# Minibinder design against an HNH nuclease domain

The target is an HNH nuclease domain-containing protein from Alphaproteobacteria: MGVYTFGDAADIVHGRIGGRKAFPKKLKQDLIALHGSRDAITHTLLPEACLQIDHRIPYEISGDDGSFDPSLFMLLDASSNRQKSWACEHCPNFSGARSPDFCKSCFWAFPEHYTHICGEPCRRIDLIWSGQETLIYDHLAQQAVNDGISLADLIKRKLNE

The starting design is an 88-residue helical minibinder: QSPMSSAEIAAAIRELRESFLRRAEEIAQRYRETGDPAQAERELEALQIEYEARAIALAMLDDDVEEEQFNIHAATKDHRRELFRLQQ

The two are predicted to dock like this:
């Protein structure tokens, strides 16, 4: 009898008591169709075999409804998935109120658009200069080098003037 | 190299999972005896890293094995959370 789970009870069999299910292959295919075969945290393209499916919001906080709606899940390589698990387990929300709404704006659950990382506030915007606008970018980048600061700091400085 | 059949790969994944669960239970028993959560967490993390790497190597031989990789990760999370009672 070699099929057992961790913890205490014999009613935990194959690691599925309490609601975790093996994910259907269709879910992984849907996530790859939506996001590409890439890690959600690093955006690195990886073979499908290197990507794991996990819940965006930790299962212990929000569970799932069994529908396997792709919007509730994300693709992660093993390293990213371990980092996310560690971050979430040390998050004040996980040890405290376990509010799903808290996770809906968190980097670890929604790295595409977030306003905090485990409660630490942050704001991110991506800017693209294209065509002739790259001349402006190149000028600012050179000015940042001359001033010994990052381009981001230079831009923030100019916008606060 | 002679390729493993799908049946051989599936058997290897099953054996890997069973070995993982046995070793994870040994870690849990040591924690229950020692009460040292930092040691148990270090041992479990090391076990997870080793077994996930082995599962990925097998999964790259057959596209149908990614569920077994998830099972190891999920089982590790469940074991850690139960062992350390993160639900205070």
């Amino acid at each position: 009898m070699g099929v057992y789970t961790f913890g205490d009870a014999a009613d935990i069999v194959h690691g599925r008591i309490g609601g975790r299910k093996a994910f259907p292959k269709k879910l992984k295919q849907d996530l790859i169709a939506l996001h590409g075969s890439r890690d959600a945290i690093t955006h690195t393209l990886l073979p499908e075999a290197c990507l794991q499916i996990d819940h965006r919001i930790p299962y212990e906080i929000s569970g799932d409804d069994g529908s396997f709606d792709p919007s509730l899940f994300m693709l992660l390589d093993a390293s990213s998935n371990r980092q996310k698990s560690w971050a979430c387990e040390h998050c004040p929300n996980f040890s405290g109120a376990r509010s799903p709404d808290f996770c809906k704006s968190c980097f670890w659950a929604f790295p595409e658009h977030y306003t905090h990382i485990c409660g630490e506030p942050c704001r991110r915007i991506d800017l693209i200069w294209s065509g002739q606008e790259t001349l402006i970018y190149d000028h600012l980048a050179q000015q940042a080098v001359n001033d010994g600061i990052s381009l981001a700091d230079l831009i923030k400085r100019k916008l606060n003037e | 190299q002679s390729p493993m059949s799908s049946a051989e790969i599936a058997a290897a994944i099953r054996e890997l999972r069973e070995s993982f669960l046995r070793r994870a239970e040994e870690i849990a028993q040591r924690y229950r005896e020692t009460g040292d959560p930092a040691q148990a967490e270090r041992e479990l993390e090391a076990l997870q890293i080793e077994y996930e790497a082995r599962a990925i190597a097998l999964a790259m031989l057959d596209d149908d094995v990614e569920e077994e990789q998830f099972n190891i990760h999920a089982a590790t999370k469940d074991h850690r959370r139960e062992l350390f009672r993160l639900q205070q």

At the outset, binder helix 3 lies across a charged target surface that includes Arg20, Lys28, Asp54, Glu60 and Glu89. Helix 2 meets target Pro47 and Arg82, while helix 1 reaches target Phe6. None of these binders has been made or assayed, so all structures and binding effects are predictions.

Each round makes one or more replacements in the running best, initially the starting design. Only improvements are carried forward.

## The face of helix 3

Round 1 tries E18F/F70A. Binder Glu18 has no stable partner, while Phe70 rests against target Phe23 and Ile53. The prediction for the pair is a setback. The variant cannot be placed reliably on the target, and neither replacement can be blamed individually.

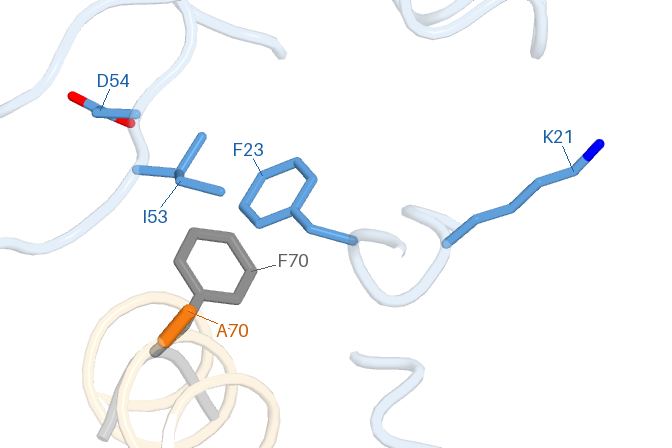
F70A near target Lys21, Phe23 and Ile53, with the old side chain gray, the new one orange and target residues blue. Only one of the repeated predictions is pictured each time, with dashes for its possible hydrogen bonds; the text goes by what most predictions agree on, which may be fewer bonds.

Round 2 makes N71D, at a binder asparagine with no lasting target contact. This binder is predicted to hold the target more loosely. No dependable binding arrangement emerges, and the contacts do not explain why.

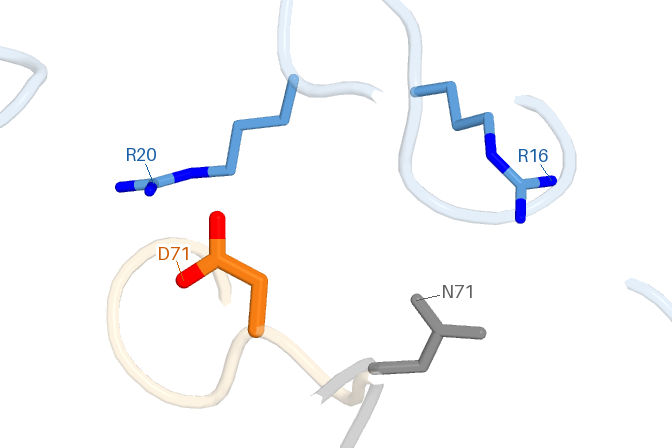
N71D, overlaid on the earlier pose, near target Arg16 and Arg20.

Round 3 tests K77N. Binder Lys77 forms a salt bridge with target Asp54 and touches Ser85, close to the target's positive Arg20. Once K77N is made, the modelled interaction is undermined. The binder's position becomes uncertain, plausibly because short, neutral asparagine cannot replace the charge pair.

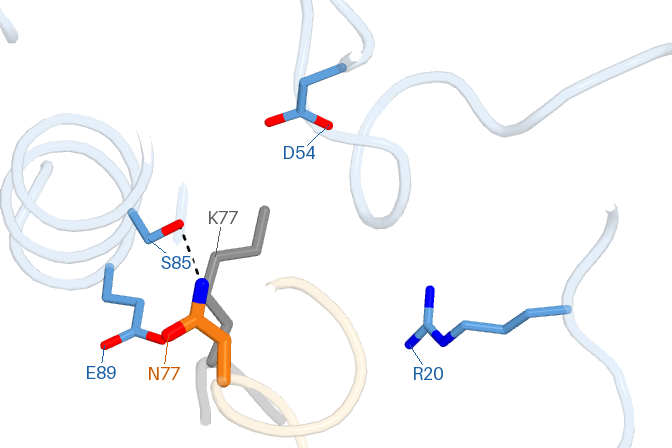
K77N among target Arg20, Asp54, Ser85 and Glu89.

Round 4 combines M60A/R81K. Binder Met60 leans on target Pro47, and binder Arg81 bridges target Glu60 and Glu89, touches Phe94 and lies near Arg20. In complex with the target, the variant is predicted to bind less favorably than the running best. Its geometry is unresolved. Lysine keeps the charge, so the cost may lie in losing arginine's broad hydrogen-bonding group, methionine's packing, or both.

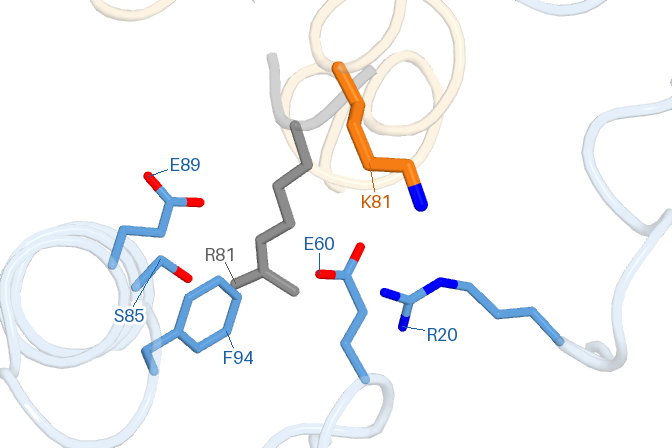
R81K, overlaid on the earlier pose, near target Glu60, Glu89 and Phe94.

Round 5 changes that same bridging arginine alone, with R81E. With this applied, binding is expected to be reduced. No trustworthy pose results. An acid would probably repel target Glu60 and Glu89, and the starting design remains the running best.

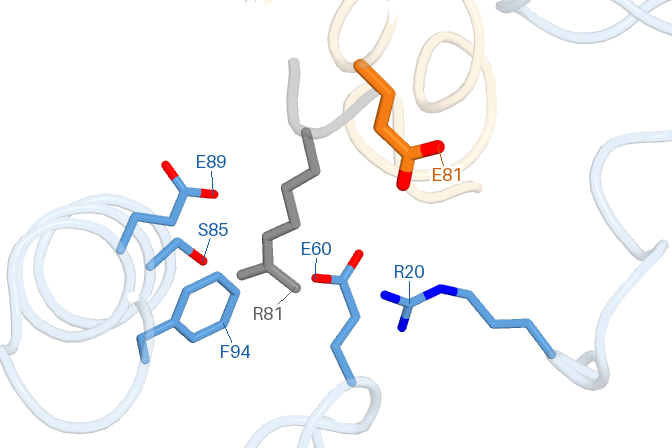
R81E, overlaid on the earlier pose, near target Arg20, Glu60 and Glu89.

## Around target Gln52

Round 6 introduces H73F/Q87M. Binder His73 hydrogen-bonds to target Asn81 and Ser85, while binder Gln87 has no regular partner. Owing to this pair, the computed complex strengthens, and both replacements are kept. The binder shifts: Phe73 settles against target Gln52, Phe70 gains target Arg20, Lys21 and Ala22, and Lys77 leaves target Ser85. Binder Met87 stays unengaged, making the new ring the likelier cause, though it is not tested alone.

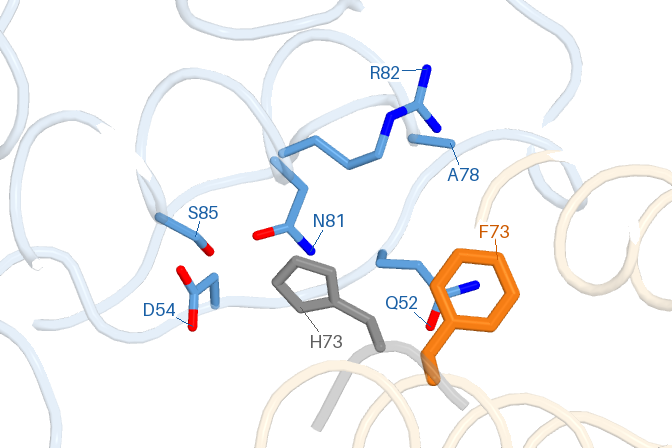
H73F among target Gln52, Ala78, Asn81 and Ser85.

Round 7 makes Q69K. Binder Gln69 hydrogen-bonds to the backbone of target Ala49 and touches target Gln52. The predicted result is an improvement, which is carried forward. In a shifted pose, Lys69 bonds to the backbones of target Ala49 and Leu51. Binder Glu67 picks up target Ala22, and Phe70 releases target Lys21. Lysine's amino group suits backbone carbonyls, apparently enough to offset the nearby positive charge of target Lys28.

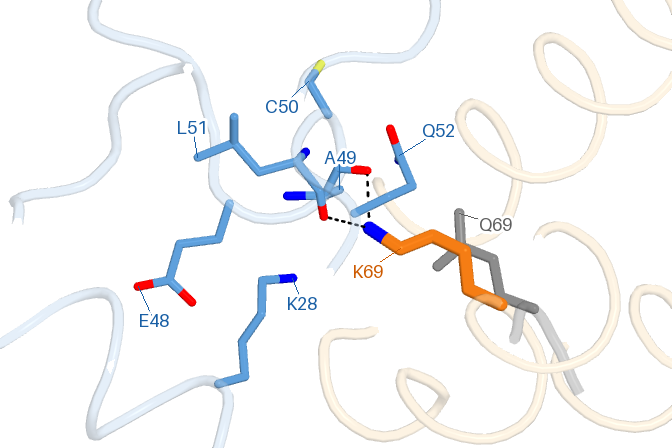
Q69K beside target Lys28, Ala49, Leu51 and Gln52.

## Helices 1 and 2 and the flank of helix 3

Round 8 tries A28F/R32A/E66Y/E82L. Binder Ala28 and Arg32 graze target Tyr4 and Thr5, respectively. Binder Glu66 pairs with target Lys28, and Glu82 lies against target Tyr4. This variant is predicted to bind far more loosely, and it has no reliable placement. Losing the salt bridge may contribute, but the four effects cannot be separated.

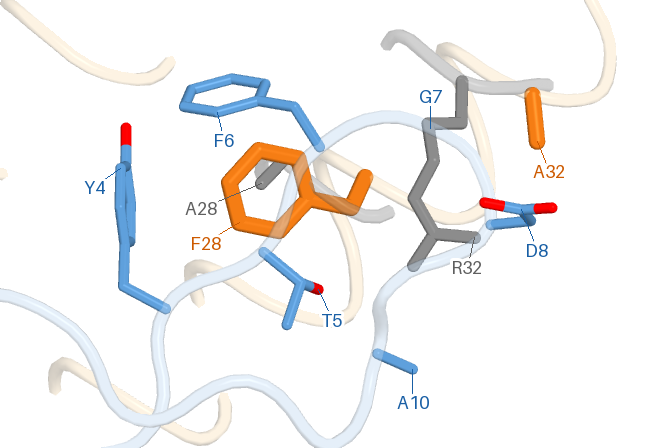
A28F/R32A, overlaid on the earlier pose, near target Tyr4, Thr5 and Phe6.

Round 9 tests I56N, where binder Ile56 sits against target Cys50. Once it is made, the predicted interaction is weakened. Asn56 only brushes target Ala49 and Cys50, and binder Glu67 loses target Ala22. A polar amide seems a poor substitute for hydrophobic packing here.

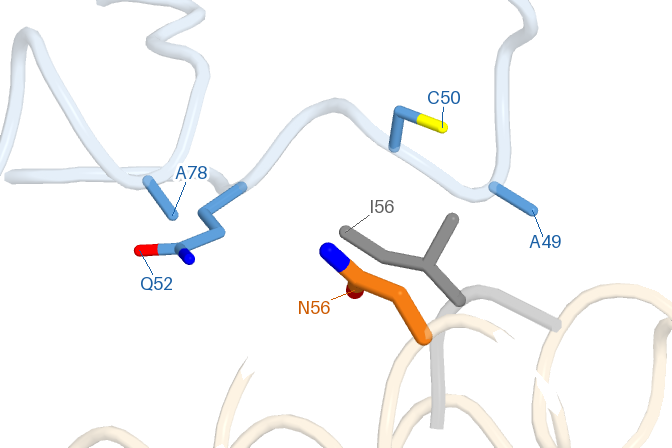
I56N near target Ala49, Cys50, Gln52 and Ala78.

Round 10 pairs A24L/E52Q. Binder Ala24 has no persistent contact, while Glu52 lies along target Arg82 in a salt bridge. The variant is computed to bind far less favorably than the running best. Its pose is uncertain. Neutralizing the acid is a plausible cause, although the larger leucine could also disturb the binder.

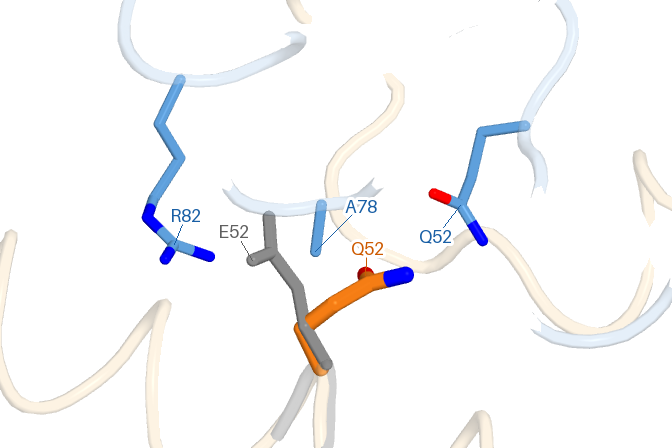
E52Q, overlaid on the earlier pose, near target Gln52, Ala78 and Arg82.

Round 11 makes A24G/E67L/F70Y/L86K. Binder Glu67 touches target Ala22 and Phe70 touches target Phe23, while binder Ala24 and Leu86 lack stable partners. With these applied, predicted binding is greatly reduced. No credible complex is available to inspect. Glycine may destabilize helix 1, but any of the replacements could contribute.

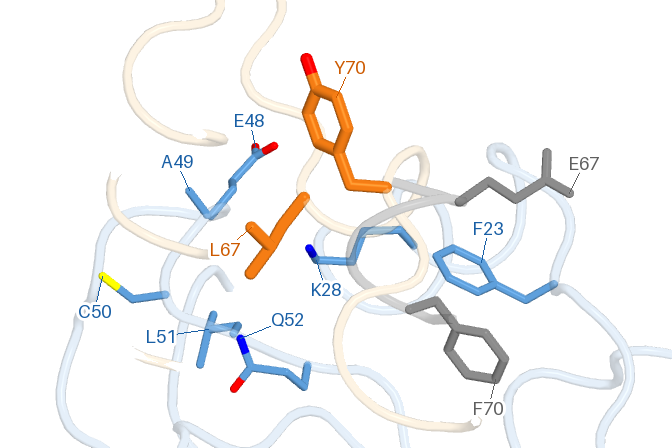
E67L/F70Y, overlaid on the earlier pose, near target Phe23, Lys28 and Gln52.

Round 12 tries A59K, at a binder alanine that just reaches target Ala49. Owing to this replacement, the modelled complex weakens sharply. The binder cannot be positioned with confidence. Lysine may be too large for the space, or its charge may be unwelcome near target Lys28.

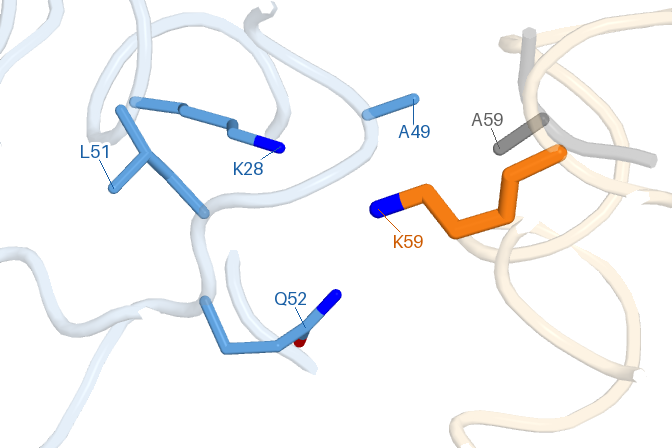
A59K near target Lys28, Ala49, Leu51 and Gln52.

## Along helix 3 and the interface rim

Round 13 applies R80V to the running best, still the design from round 7. Binder Arg80 forms a salt bridge with target Glu89. The computed outcome is a setback. Val80 makes no lasting contact and the binder adopts a different pose, suggesting that the arginine helps orient it at this stage.

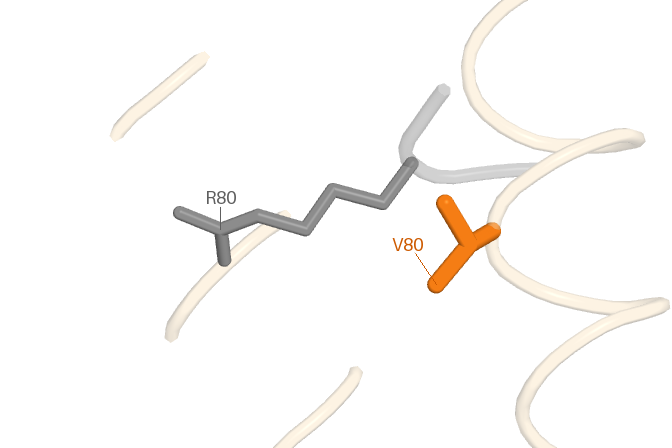
R80V, with the old binder overlaid on the new pose and no target residue close enough to draw.

Round 14 combines D62S/F70N. Binder Asp62 is a loop residue with no regular partner, and Phe70 rests on target Phe23. This binder is predicted to grip the target more tightly and becomes the running best. Asn70 hydrogen-bonds to target Gln52 as the pose shifts. Binder Asp64 loses its salt bridge to target Lys25, and Glu67 leaves target Ala22. Position 70 evidently need not be aromatic, though the gain could come from either replacement.

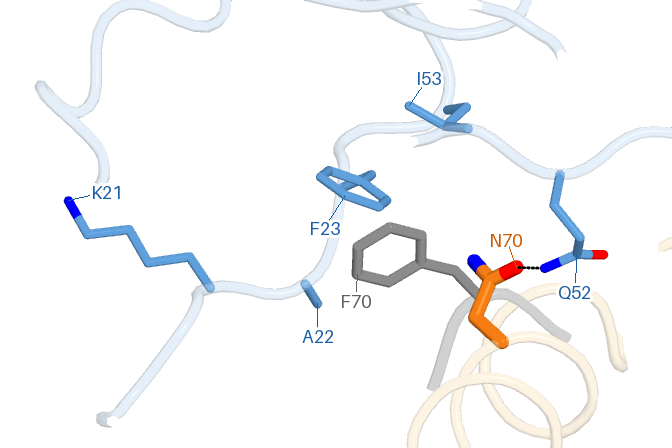
F70N among target Ala22, Phe23, Gln52 and Ile53.

Round 15 tests H79F/F84L. Binder His79 has no steady partner at this point, and Phe84 lies against target His90. Once both are made, the predicted interaction stays about as it is in the running best, so neither is kept. Phe79 meets target Phe6 and Leu84 meets target Glu89, perhaps trading one patch of packing for another.

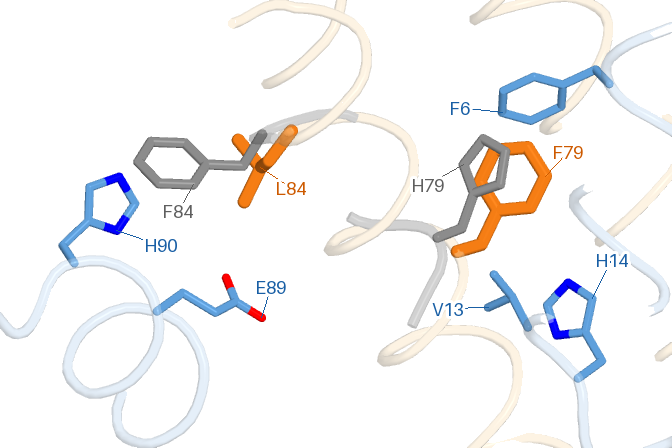
H79F/F84L near target Phe6, Glu89 and His90.

Round 16 introduces A53E/N71E/I72V/L86Q, all at binder positions without stable target contacts. In complex with the target, the variant is predicted to bind more favorably than the running best, and all four are retained. The new residues also lack stable contacts, but binder Asp78 no longer sits close to the like-charged target Glu60. That may relieve some repulsion; otherwise the contacts leave the gain unexplained.

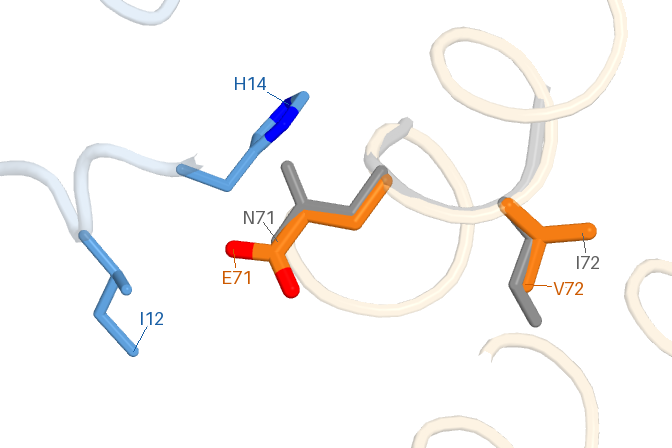
N71E/I72V with target Ile12 and His14.

## Facing target Arg82 and Ala49

Round 17 makes E52D/A59I/E67L/E71L. Binder Glu52 pairs with target Arg82, Ala59 skims target Ala49, and binder Glu67 and Glu71 are unengaged. With these applied, binding is expected to fall steeply. No convincing pose is found. Aspartate may be too short for the salt bridge and isoleucine too bulky at 59, but neither is isolated.

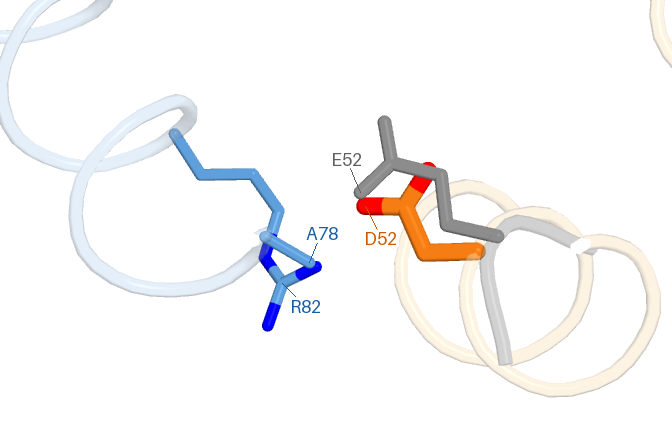
E52D, overlaid on the earlier pose, near target Ala78 and Arg82.

Round 18 tries Q48I/K69E/E71D/F73W. Binder Gln48 touches target Arg82, and Lys69 bonds to target Ala49, Leu51 and Gln52. Binder Phe73 lies against target Gln52 and Ala78, while binder Glu71 has no partner. Owing to this set, the computed complex weakens greatly.

The pose shifts, leaving Ile48, Glu69 and Asp71 with only glancing contacts. Trp73 keeps target Gln52 but not Ala78, and binder Ile56 loses target Cys50. Binder Glu45 gains a salt bridge to target Arg82, and binder Ala74 and Lys77 reach target Arg20, without making up the loss. Glutamate cannot donate hydrogen bonds to backbone carbonyls, which is probably part of the cost.

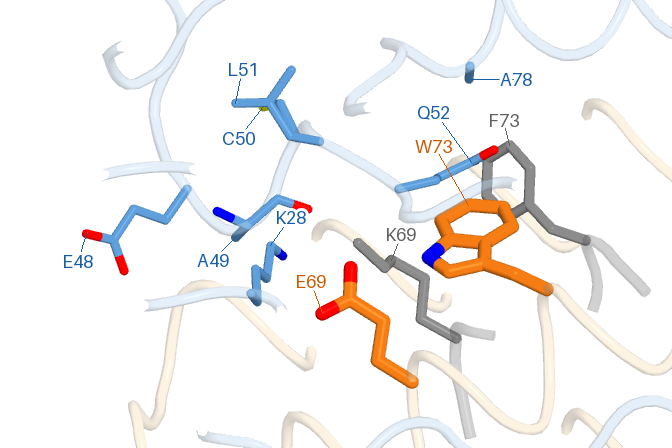
K69E/F73W near target Lys28, Ala49, Leu51, Gln52 and Ala78.

## The whole interface

The best design overall comes from round 16 and is predicted to bind far better than the start. It carries A53E/D62S/Q69K/F70N/N71E/I72V/H73F/L86Q/Q87M.

Its sequence is: QSPMSSAEIAAAIRELRESFLRRAEEIAQRYRETGDPAQAERELEALQIEYEERAIALAMLSDDVEEEKNEVFAATKDHRRELFRQMQ

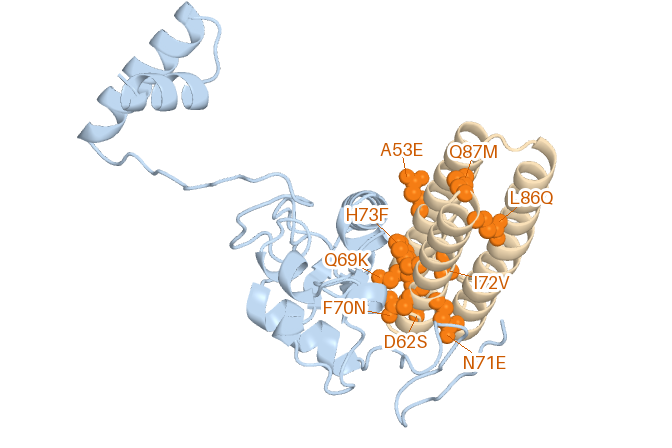
The final complex, with the target pale blue, the binder pale orange and side chains that differ from the start as orange spheres.

The predictions favor matched charges along binder helix 3: Glu66 for target Lys28, Lys77 for target Asp54, Asp78 for target Arg20, and Arg81 for target Glu60 and Glu89. They also favor a lysine at 69 that donates hydrogen bonds to the backbone of target Ala49 and Leu51. Binder Phe73 supplies packing against target Gln52 and Ala78, and binder Phe84 against target Glu89 and His90.

On helix 2, the favored arrangement has Glu52 pairing with target Arg82, supported by binder Gln48 and Ile49. Hydrophobic Ile56 and Met60 cover target Cys50 and Pro47, and binder position 59 stays small.

Single replacements in the binder argue against asparagine at 56 or 77, lysine at 59, valine at 80 and glutamate at 81. Aspartate at 71 is also disfavored, although the best design carries glutamate there. With less certainty, since these changes come in groups, the predictions also favor avoiding a shortened or neutral side chain at 52 and an acid at 69.